# Reading the interface between a minibinder and CobZ

The binder covers a largely helical surface of the archaeal alpha-ribazole phosphatase CobZ, where aromatic and aliphatic side chains lie among acidic and basic ones. It is an 82-residue minibinder that meets this surface with its first two helices.

Target sequence: MKLSEIESKNHKGDQPSELDGEITHDIIDILEDDGITADMLLETAMKLYFPHPGIETRELAEERFRKELKIALSDPNLCILIYSGILLEREGVAGTLPNISVSSYEKDLTFIIADEVIGMSIAKYISGDKGMFEYVRFDKEKPGILSKMGPFMDDVIAGLIGGVSANMYTRSMAEAITDDSETKDKPEKKKKQSSNVGVGGVIAG

Starting binder sequence: SEKKARQVEIVVDIALSSLIGASLAWKQVKRLKKQLGGNDPELQEIIDILSEIFDALMDIFFVIVRGNDDEIDDVLREIFGN

Modelled complex:
Amino acid sequence: MKLSEIESKNHKGDQPSELDGEITHDIIDILEDDGITADMLLETAMKLYFPHPGIETRELAEERFRKELKIALSDPNLCILIYSGILLEREGVAGTLPNISVSSYEKDLTFIIADEVIGMSIAKYISGDKGMFEYVRFDKEKPGILSKMGPFMDDVIAGLIGGVSANMYTRSMAEAITDDSETKDKPEKKKKQSSNVGVGGVIAG
Amino acid sequence: SEKKARQVEIVVDIALSSLIGASLAWKQVKRLKKQLGGNDPELQEIIDILSEIFDALMDIFFVIVRGNDDEIDDVLREIFGN
């Protein structure tokens, strides 16, 4: 039975559980089997979080990140991109990647750029250029779980976290602007004293 | 203003492309140094220079994407001379 036949049947019958019953290979379950949980993704993302309109506190940022992560992982195209990186990492560890020995892979002695291409593609797919910017931040710093992963997985996860983080900033700011235009009142002003939060230490690099 | 929006777009495009290039070069020089035994001070100097370039580009891009209007205006004035 083809997916198109199932989708046509669902459209007519309004039976969403039939499609769910045939999906046995969920990306969230695959990530968890590899020891990667949503909480670990969140904790890693929060290492580089900056206060921003709509996410002025870590608690607000955590809430938005979880929402955007769920939205991103509901897209089967993204799930396939993530899965391609998982499979390549498994092949690298097993020594079955073409033209790369397991010894070279374990020591990161090869000139692999394919992992960066996959990571950038994931981030760009989620949130465009802003996602790729965040990917570059996470891939260079490798906070949290990123420092403990192999060559493909650290780029895949940096791409996912980067793409989701960019949407966290963008959508939180868009909501904050909409709220301002509805109320007409200016937000409560900062105290008169100068604030150095975030200006002198924007990039920890 | 339309001029400011155009300037921001130009900086975003150039800075992102340059960040990607610097990041890839930085990684490749690190891999080369590691492949050659890890004790090459000339390669380490190149790695450090690329990291400094990366950090400078990150500072610009971060202000353009995350900064307030005053911070963005300051960066644009530095770049475009206004």

Binder helix 1 runs past target Asp129, Glu116 and Phe111, while helix 2 faces target Lys140, Phe133, Phe50 and Tyr169. All structures and binding effects here are computational predictions, with no experimental measurements behind them. Each variant is made from, and compared with, the best design so far, called the template.

## F61M

Problem: Binder Phe61, in helix 2, rests against target Phe133. What happens when methionine replaces it?

Solution: The variant is predicted to bind much more tightly and becomes the template. Met61 still touches target Phe133, but the binder shifts: its Val65 now reaches that ring too, while its Asp55 loses a salt bridge to target Lys140. A flexible chain may let the helix settle around Phe133 better than a rigid ring does.

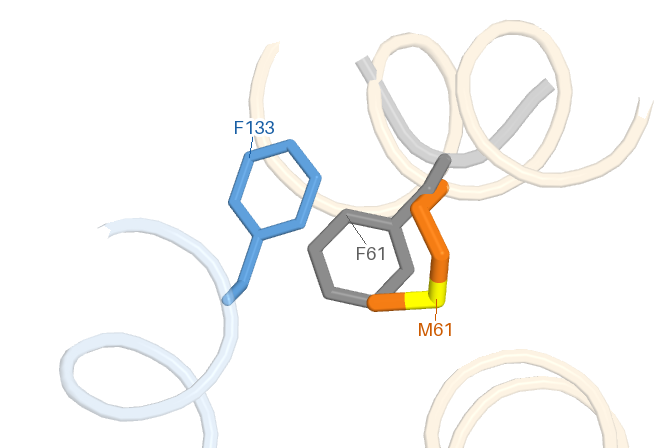
F61M beside target Phe133, with the old side chain in gray, the new one in orange and the target in blue. These views use one predicted model apiece and draw its polar contacts as dashes; the text goes by what most predictions agree on, which may be fewer bonds.

## Q35S

Problem: Binder Gln35, in helix 1, lies against Phe111 in a target loop. How does the shorter serine compare?

Solution: Predicted binding is about the same, and the template stays. The binder shifts, and Ser35 only grazes target Leu109 and Phe111, suggesting that the glutamine contact contributes little.

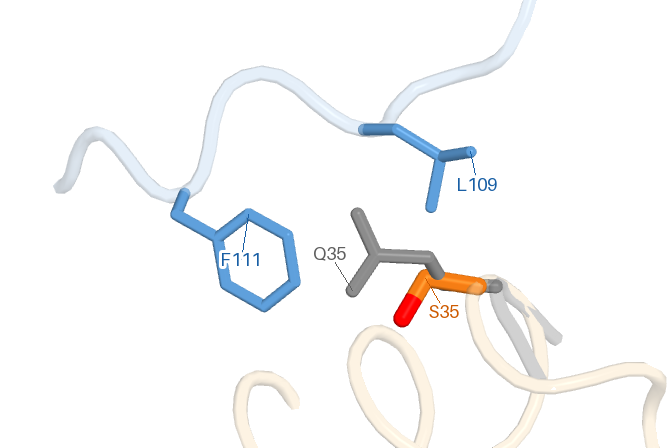
Q35S with target Leu109 and Phe111.

## Q28D

Problem: Binder Gln28, in helix 1, touches target Phe111 and hydrogen-bonds to its backbone. What does aspartate do here?

Solution: The mutation is predicted to weaken binding greatly and is dropped. Asp28 hardly reaches target Phe111, the hydrogen bond disappears and the binder moves. Aspartate is shorter and lacks the amide donor, and its charge probably suits this acidic region poorly.

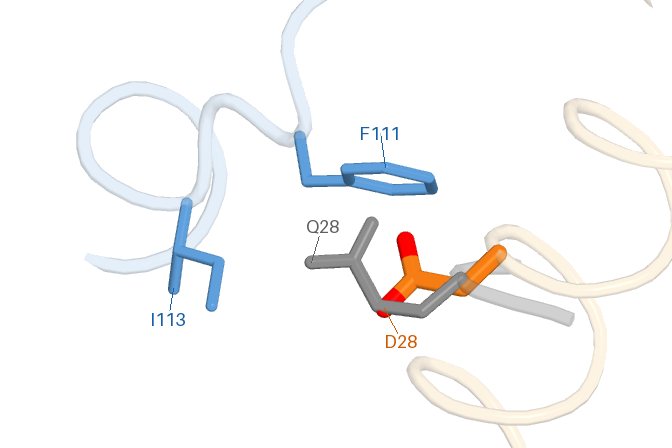
Q28D with target Phe111 and Ile113.

## R66Y

Problem: Binder Arg66, in helix 2, forms a salt bridge with target Glu134 and touches target His52 and Tyr169. What follows from exchanging it for tyrosine?

Solution: The modelled interaction gets stronger, and R66Y joins the template. Tyr66 hydrogen-bonds to target Glu134, keeps the His52 and Tyr169 contacts, and adds target Phe50 and Phe133. Its ring seems to suit these aromatic surroundings, while its hydroxyl can still give the glutamate a polar partner.

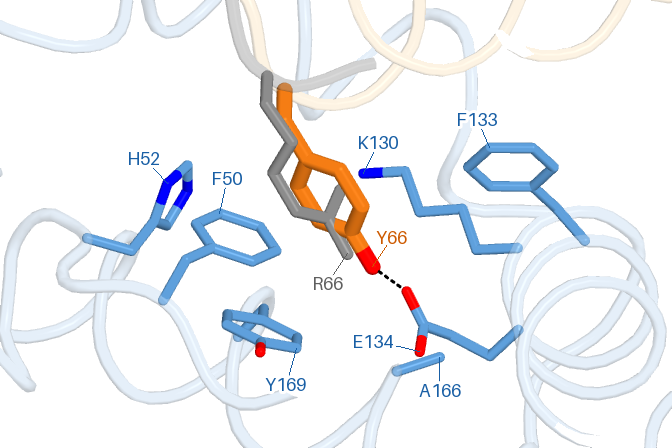
R66Y among target Phe50, His52, Phe133, Glu134 and Tyr169.

## M61L

Problem: Binder Met61 sits against target Phe133. Does leucine change anything?

Solution: The modelled interaction is essentially unchanged, so methionine stays. Leu61 touches the same target ring, and the two similarly sized hydrophobic side chains appear interchangeable here.

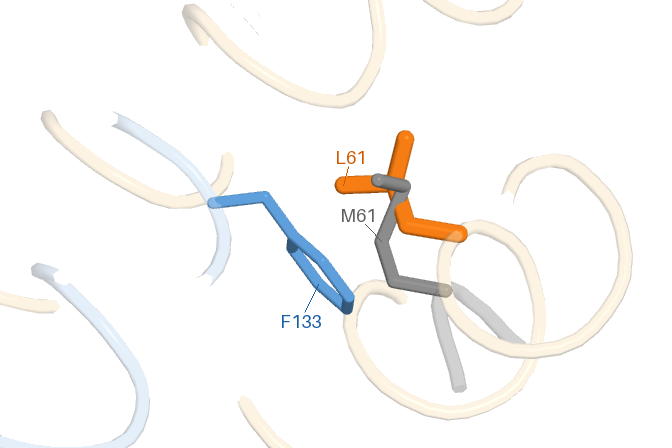
M61L next to target Phe133.

## F62R/G67W/D69I

Problem: Binder Phe62, in helix 2, touches target Phe50 and Phe133. Binder Gly67, in a loop, and Asp69, in helix 3, have no lasting target contact. How do arginine, tryptophan and isoleucine fare in their respective places?

Solution: The variant is predicted to bind much more weakly and is set aside. Arg62 keeps only target Phe50, while Trp67 reaches target Pro53 and Met173, and Ile69 stays off the interface. Binder Tyr66 trades packing against target Phe133 and Glu134 for Lys130 and Thr170. A charge in the aromatic patch is a plausible cause, though the mutations are not tested separately.

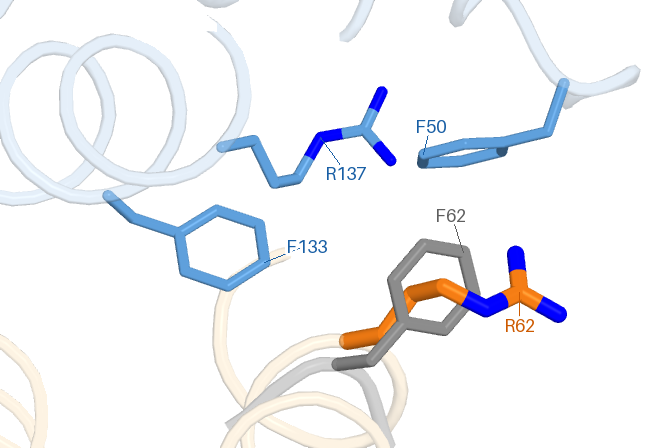
F62R with target Phe50, Phe133 and Arg137.

## F62H

Problem: Binder Phe62 spans target Phe50 and Phe133. What is the effect of histidine, with no other mutation?

Solution: Histidine is predicted to destabilize the complex, so phenylalanine remains. His62 touches target Phe50 but loses Phe133. A smaller, more polar ring apparently cannot bridge the two hydrophobic partners.

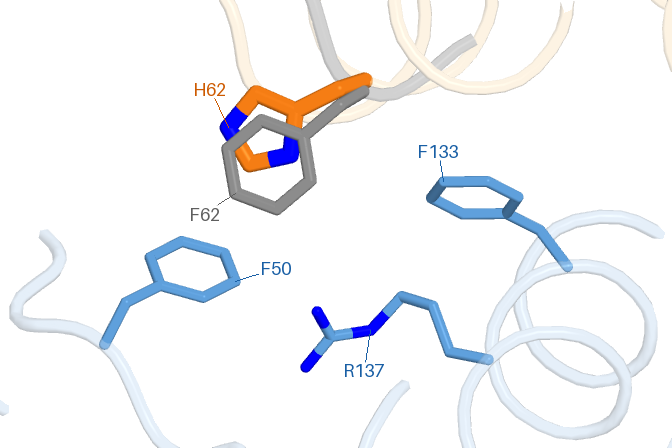
F62H with target Phe50, Phe133 and Arg137.

## M58F/F62Y/R77D

Problem: In binder helix 2, Met58 touches target Phe133 and Arg137, and Phe62 touches target Phe50 and Phe133. Binder Arg77, in helix 3, makes no steady contact. What if they become phenylalanine, tyrosine and aspartate?

Solution: By the model, this variant is less likely to bind, and it is not kept. Phe58 and Tyr62 retain the same partners and Asp77 has none, so the contacts do not explain the result. Crowding from the added bulk is one possibility.

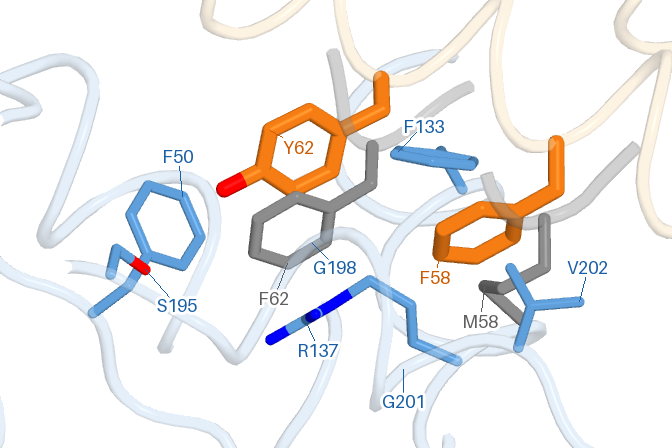
F62Y and M58F near target Phe50, Phe133 and Arg137.

## L16K/K27Y/D69P

Problem: In binder helix 1, Leu16 lies against target Asp129 and Phe133, and Lys27 forms salt bridges with target Glu116 and Asp139. Binder Asp69 has no regular partner. What do lysine, tyrosine and proline do at these positions?

Solution: The modelled interaction gets much weaker, and the template stands. Lys16 loses the leucine's contacts, Tyr27 leans on target Ile113 and Glu116 without salt bridges, and Pro69 remains off the interface. The binder shifts, and its Gln28 lets go of target Phe111. Lost packing, that broken hydrogen bond and a proline in helix 3 could each contribute.

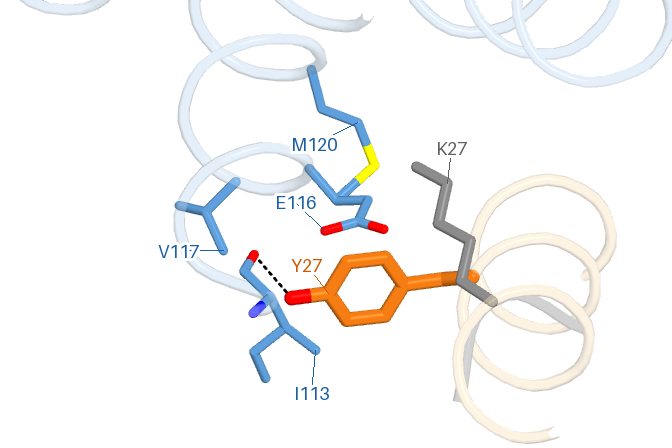
K27Y near target Ile113, Glu116, Val117 and Met120, with the old binder laid onto the new pose.

## L16H/M61V/V65Y

Problem: Binder Leu16, Met61 and Val65 all touch target Phe133. Leu16 also meets target Asp129, and Val65, in helix 2, meets target Lys130. How do histidine, valine and tyrosine compare?

Solution: Together they are predicted to weaken binding, and none is carried forward. His16 hydrogen-bonds to the backbone of target Asp129 and touches Met132, but leaves Phe133. Val61 and Tyr65 keep their predecessors' partners. Thinner hydrophobic cover over target Phe133 may outweigh the new bond, though no single mutation can be blamed.

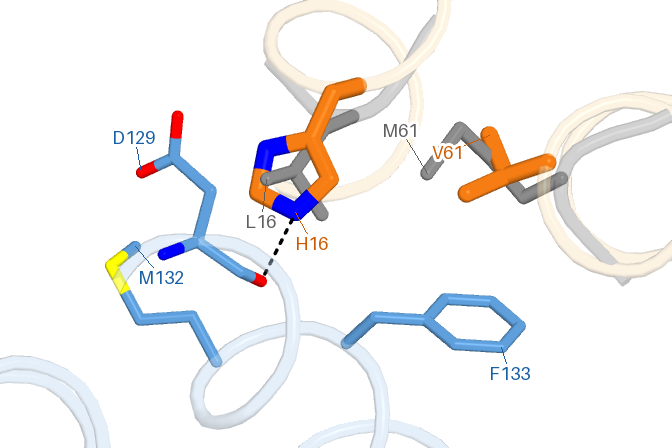
L16H and M61V with target Asp129, Met132 and Phe133.

## F54M/M61L/V65F

Problem: In binder helix 2, Phe54 touches target Val136 and Lys140, Met61 touches target Phe133, and Val65 touches target Lys130 and Phe133. How do methionine, leucine and phenylalanine compare?

Solution: The combination is predicted to stabilize the complex and becomes the template. Met54 keeps only target Lys140, Leu61 stays on Phe133, and Phe65 adds target Asp129 to the valine's contacts. Elsewhere, binder Lys27 gains a salt bridge to target Asp155, and binder Ser51 hydrogen-bonds to target Lys140. Since M61L alone is neutral in the earlier variant, the gain may come from broader packing at position 65, greater flexibility at 54, or both.

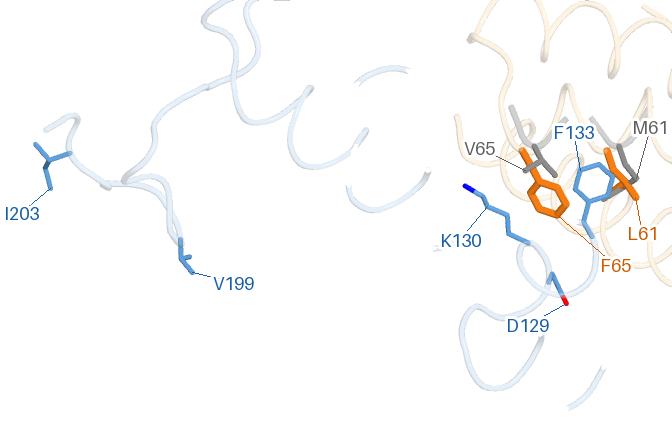
V65F and M61L near target Asp129, Lys130 and Phe133.

## Y66A

Problem: Binder Tyr66 now touches target Phe50, His52, Lys130, Phe133 and Tyr169, and hydrogen-bonds to Glu134. What happens with alanine?

Solution: The variant is predicted to bind more weakly, so tyrosine stays. Ala66 merely brushes target His52. A methyl group can neither span the aromatic patch nor form the hydrogen bond, which probably accounts for the loss.

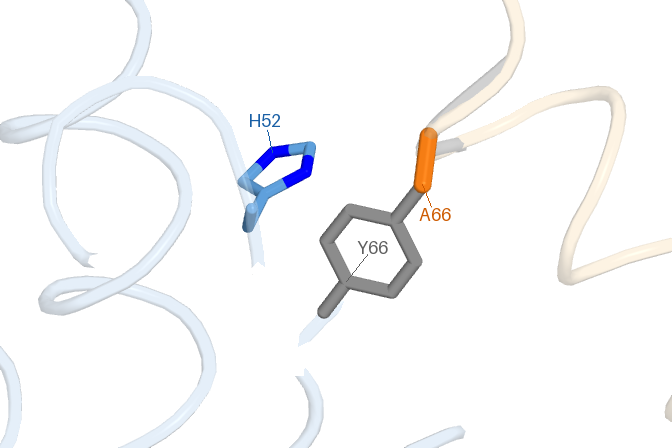
Y66A beside target His52, with the old binder laid onto the new pose.

## L19Q/M58Y/F62V

Problem: Binder Leu19, in helix 1, shares target Phe133 with binder Met58 and Phe62. They also touch target Val136, Arg137 and Phe50, respectively. What results from glutamine, tyrosine and valine?

Solution: The model makes this variant less likely to bind, and the template is retained. Gln19 keeps target Val136 but loses Phe133, Val62 loses target Phe50, and Tyr58 keeps the methionine's partners. Reduced hydrophobic packing at positions 19 and 62 is a likely reason, although the individual effects are unresolved.

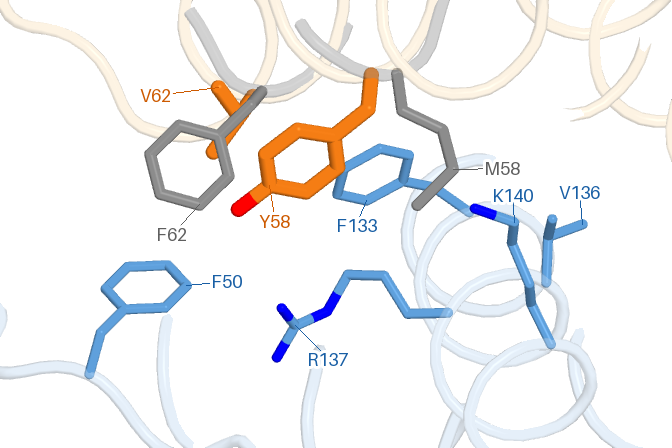
F62V and M58Y with target Phe50, Phe133, Val136, Arg137 and Lys140.

## K3E

Problem: Binder Lys3, early in helix 1, has no persistent contact with the target. Does reversing its charge matter?

Solution: Predicted binding stays about level, and the mutation is not adopted. Glu3 also finds no partner, so this position is probably too remote for its charge to count.

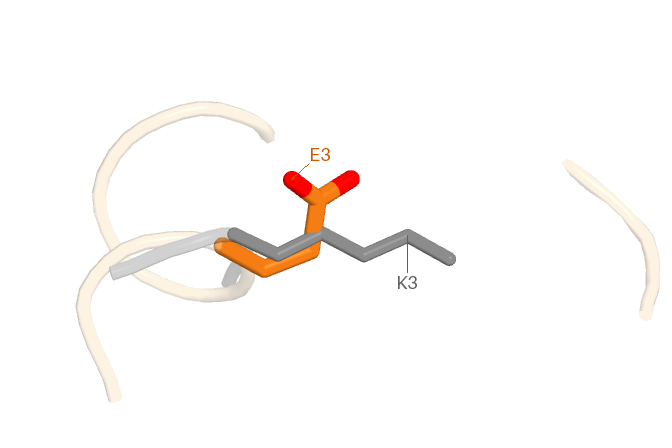
K3E, with no target residue close enough to be drawn.

## M58G

Problem: Binder Met58 lies against target Phe133 and Arg137. What happens when glycine removes the side chain?

Solution: The predicted stability of the complex is about the same, and the template keeps methionine. Gly58 makes only glancing contact with target Phe133 and Val202. Neighbouring binder residues may cover Phe133 well enough to make this side chain dispensable.

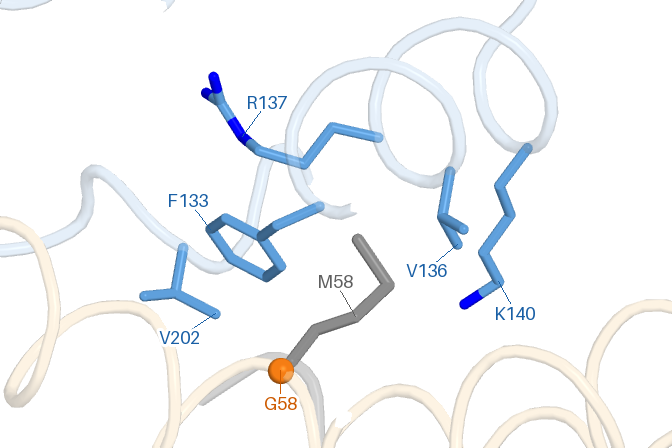
M58G with target Phe133, Val136, Arg137, Lys140 and Val202.

## L19W/Q35M/F65I

Problem: Binder Leu19 touches target Phe133 and Val136, binder Gln35 touches target Phe111, and binder Phe65 covers target Asp129, Lys130 and Phe133. How do tryptophan, methionine and isoleucine fare?

Solution: They are predicted to destabilize the complex greatly and are discarded. Trp19 leaves target Phe133 and lies against Val136 and Lys140, Met35 stays on target Phe111, and Ile65 loses target Asp129. The binder shifts, parting its Trp26 from target Lys140 and breaking the salt bridges from its Lys27 to target Asp155 and its Arg31 to target Glu116. The bulky tryptophan may displace helix 1, but its effect is not isolated.

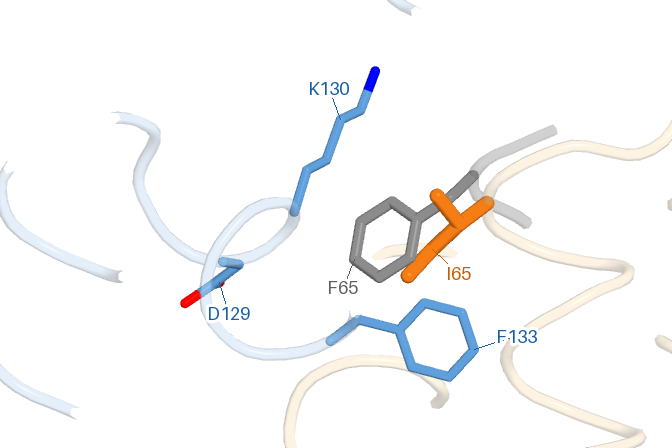
F65I with target Asp129, Lys130 and Phe133.

## K27G

Problem: Binder Lys27 forms salt bridges with target Glu116, Asp139 and Asp155. What is the effect of glycine?

Solution: The modelled interaction hardly changes, and lysine stays in the template. Gly27 has no steady contact, and binder Arg31 loses its hydrogen bond to the backbone of target Ile112. The contacts do not explain this tolerance. Perhaps the salt bridges only just repay the cost of stripping water from their charges.

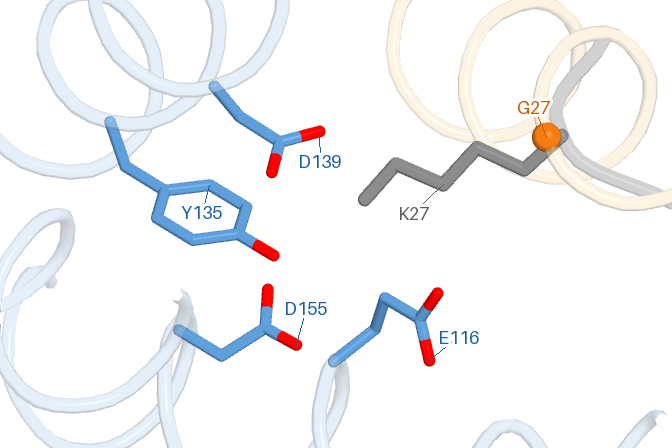
K27G with target Glu116, Tyr135, Asp139 and Asp155.

## L61F

Problem: Binder Leu61 touches target Phe133. How does the original phenylalanine behave now that its neighbours have changed?

Solution: The variant is predicted to bind more weakly, so leucine remains. Phe61 still meets target Phe133, but binder Leu16 loses its contact with that ring. As the F61M result also suggests, an aromatic side chain here seems to crowd its neighbours.

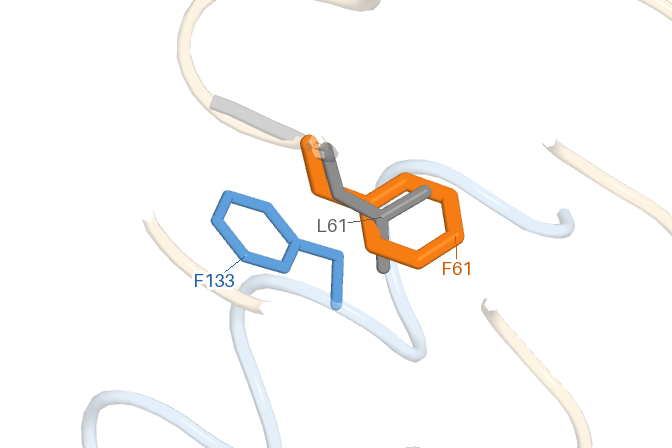
L61F next to target Phe133.

## The final design

The best design overall carries F54M/F61L/V65F/R66Y relative to the start. It is predicted to bind much more tightly than the starting binder, and its interface is modelled with confidence.

Final binder sequence: SEKKARQVEIVVDIALSSLIGASLAWKQVKRLKKQLGGNDPELQEIIDILSEIMDALMDILFVIFYGNDDEIDDVLREIFGN

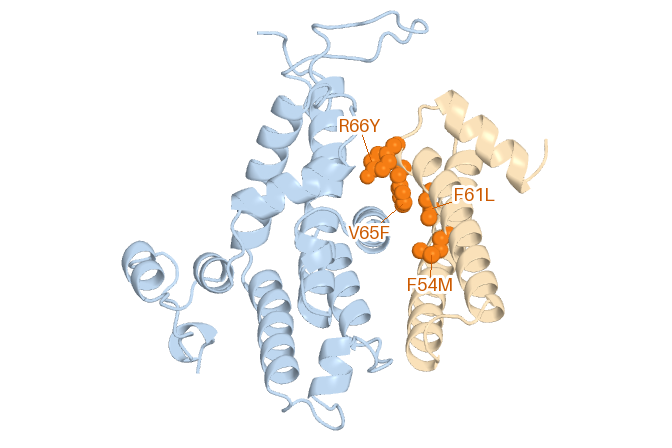
The whole final complex, with the target in pale blue, the binder in pale orange and the side chains that differ from the start as orange spheres.

## What CobZ wants from a binder

The predictions favor a well-fitted hydrophobic cover over target Phe133 and Phe50. On the binder, that means leucine or methionine at 61, phenylalanine at 62 to span both rings, and tyrosine at 66 to combine aromatic packing with a hydrogen bond to target Glu134. Binder Leu16, Leu19, Met54 and Phe65 belong to the favored arrangement, though their support comes only from combined mutations.

Toward the other end of the interface, the predictions favor binder Gln28, which hydrogen-bonds to the backbone of target Phe111. Binder positions 27, 35 and 58 each tolerate a much smaller residue, so a visible contact need not be an important one.

The model disfavors aspartate at binder position 28, phenylalanine at 61, histidine at 62 and alanine at 66. With less certainty, it also argues against charged or polar residues at 16, 19 and 62, and against a bulky tryptophan at 19.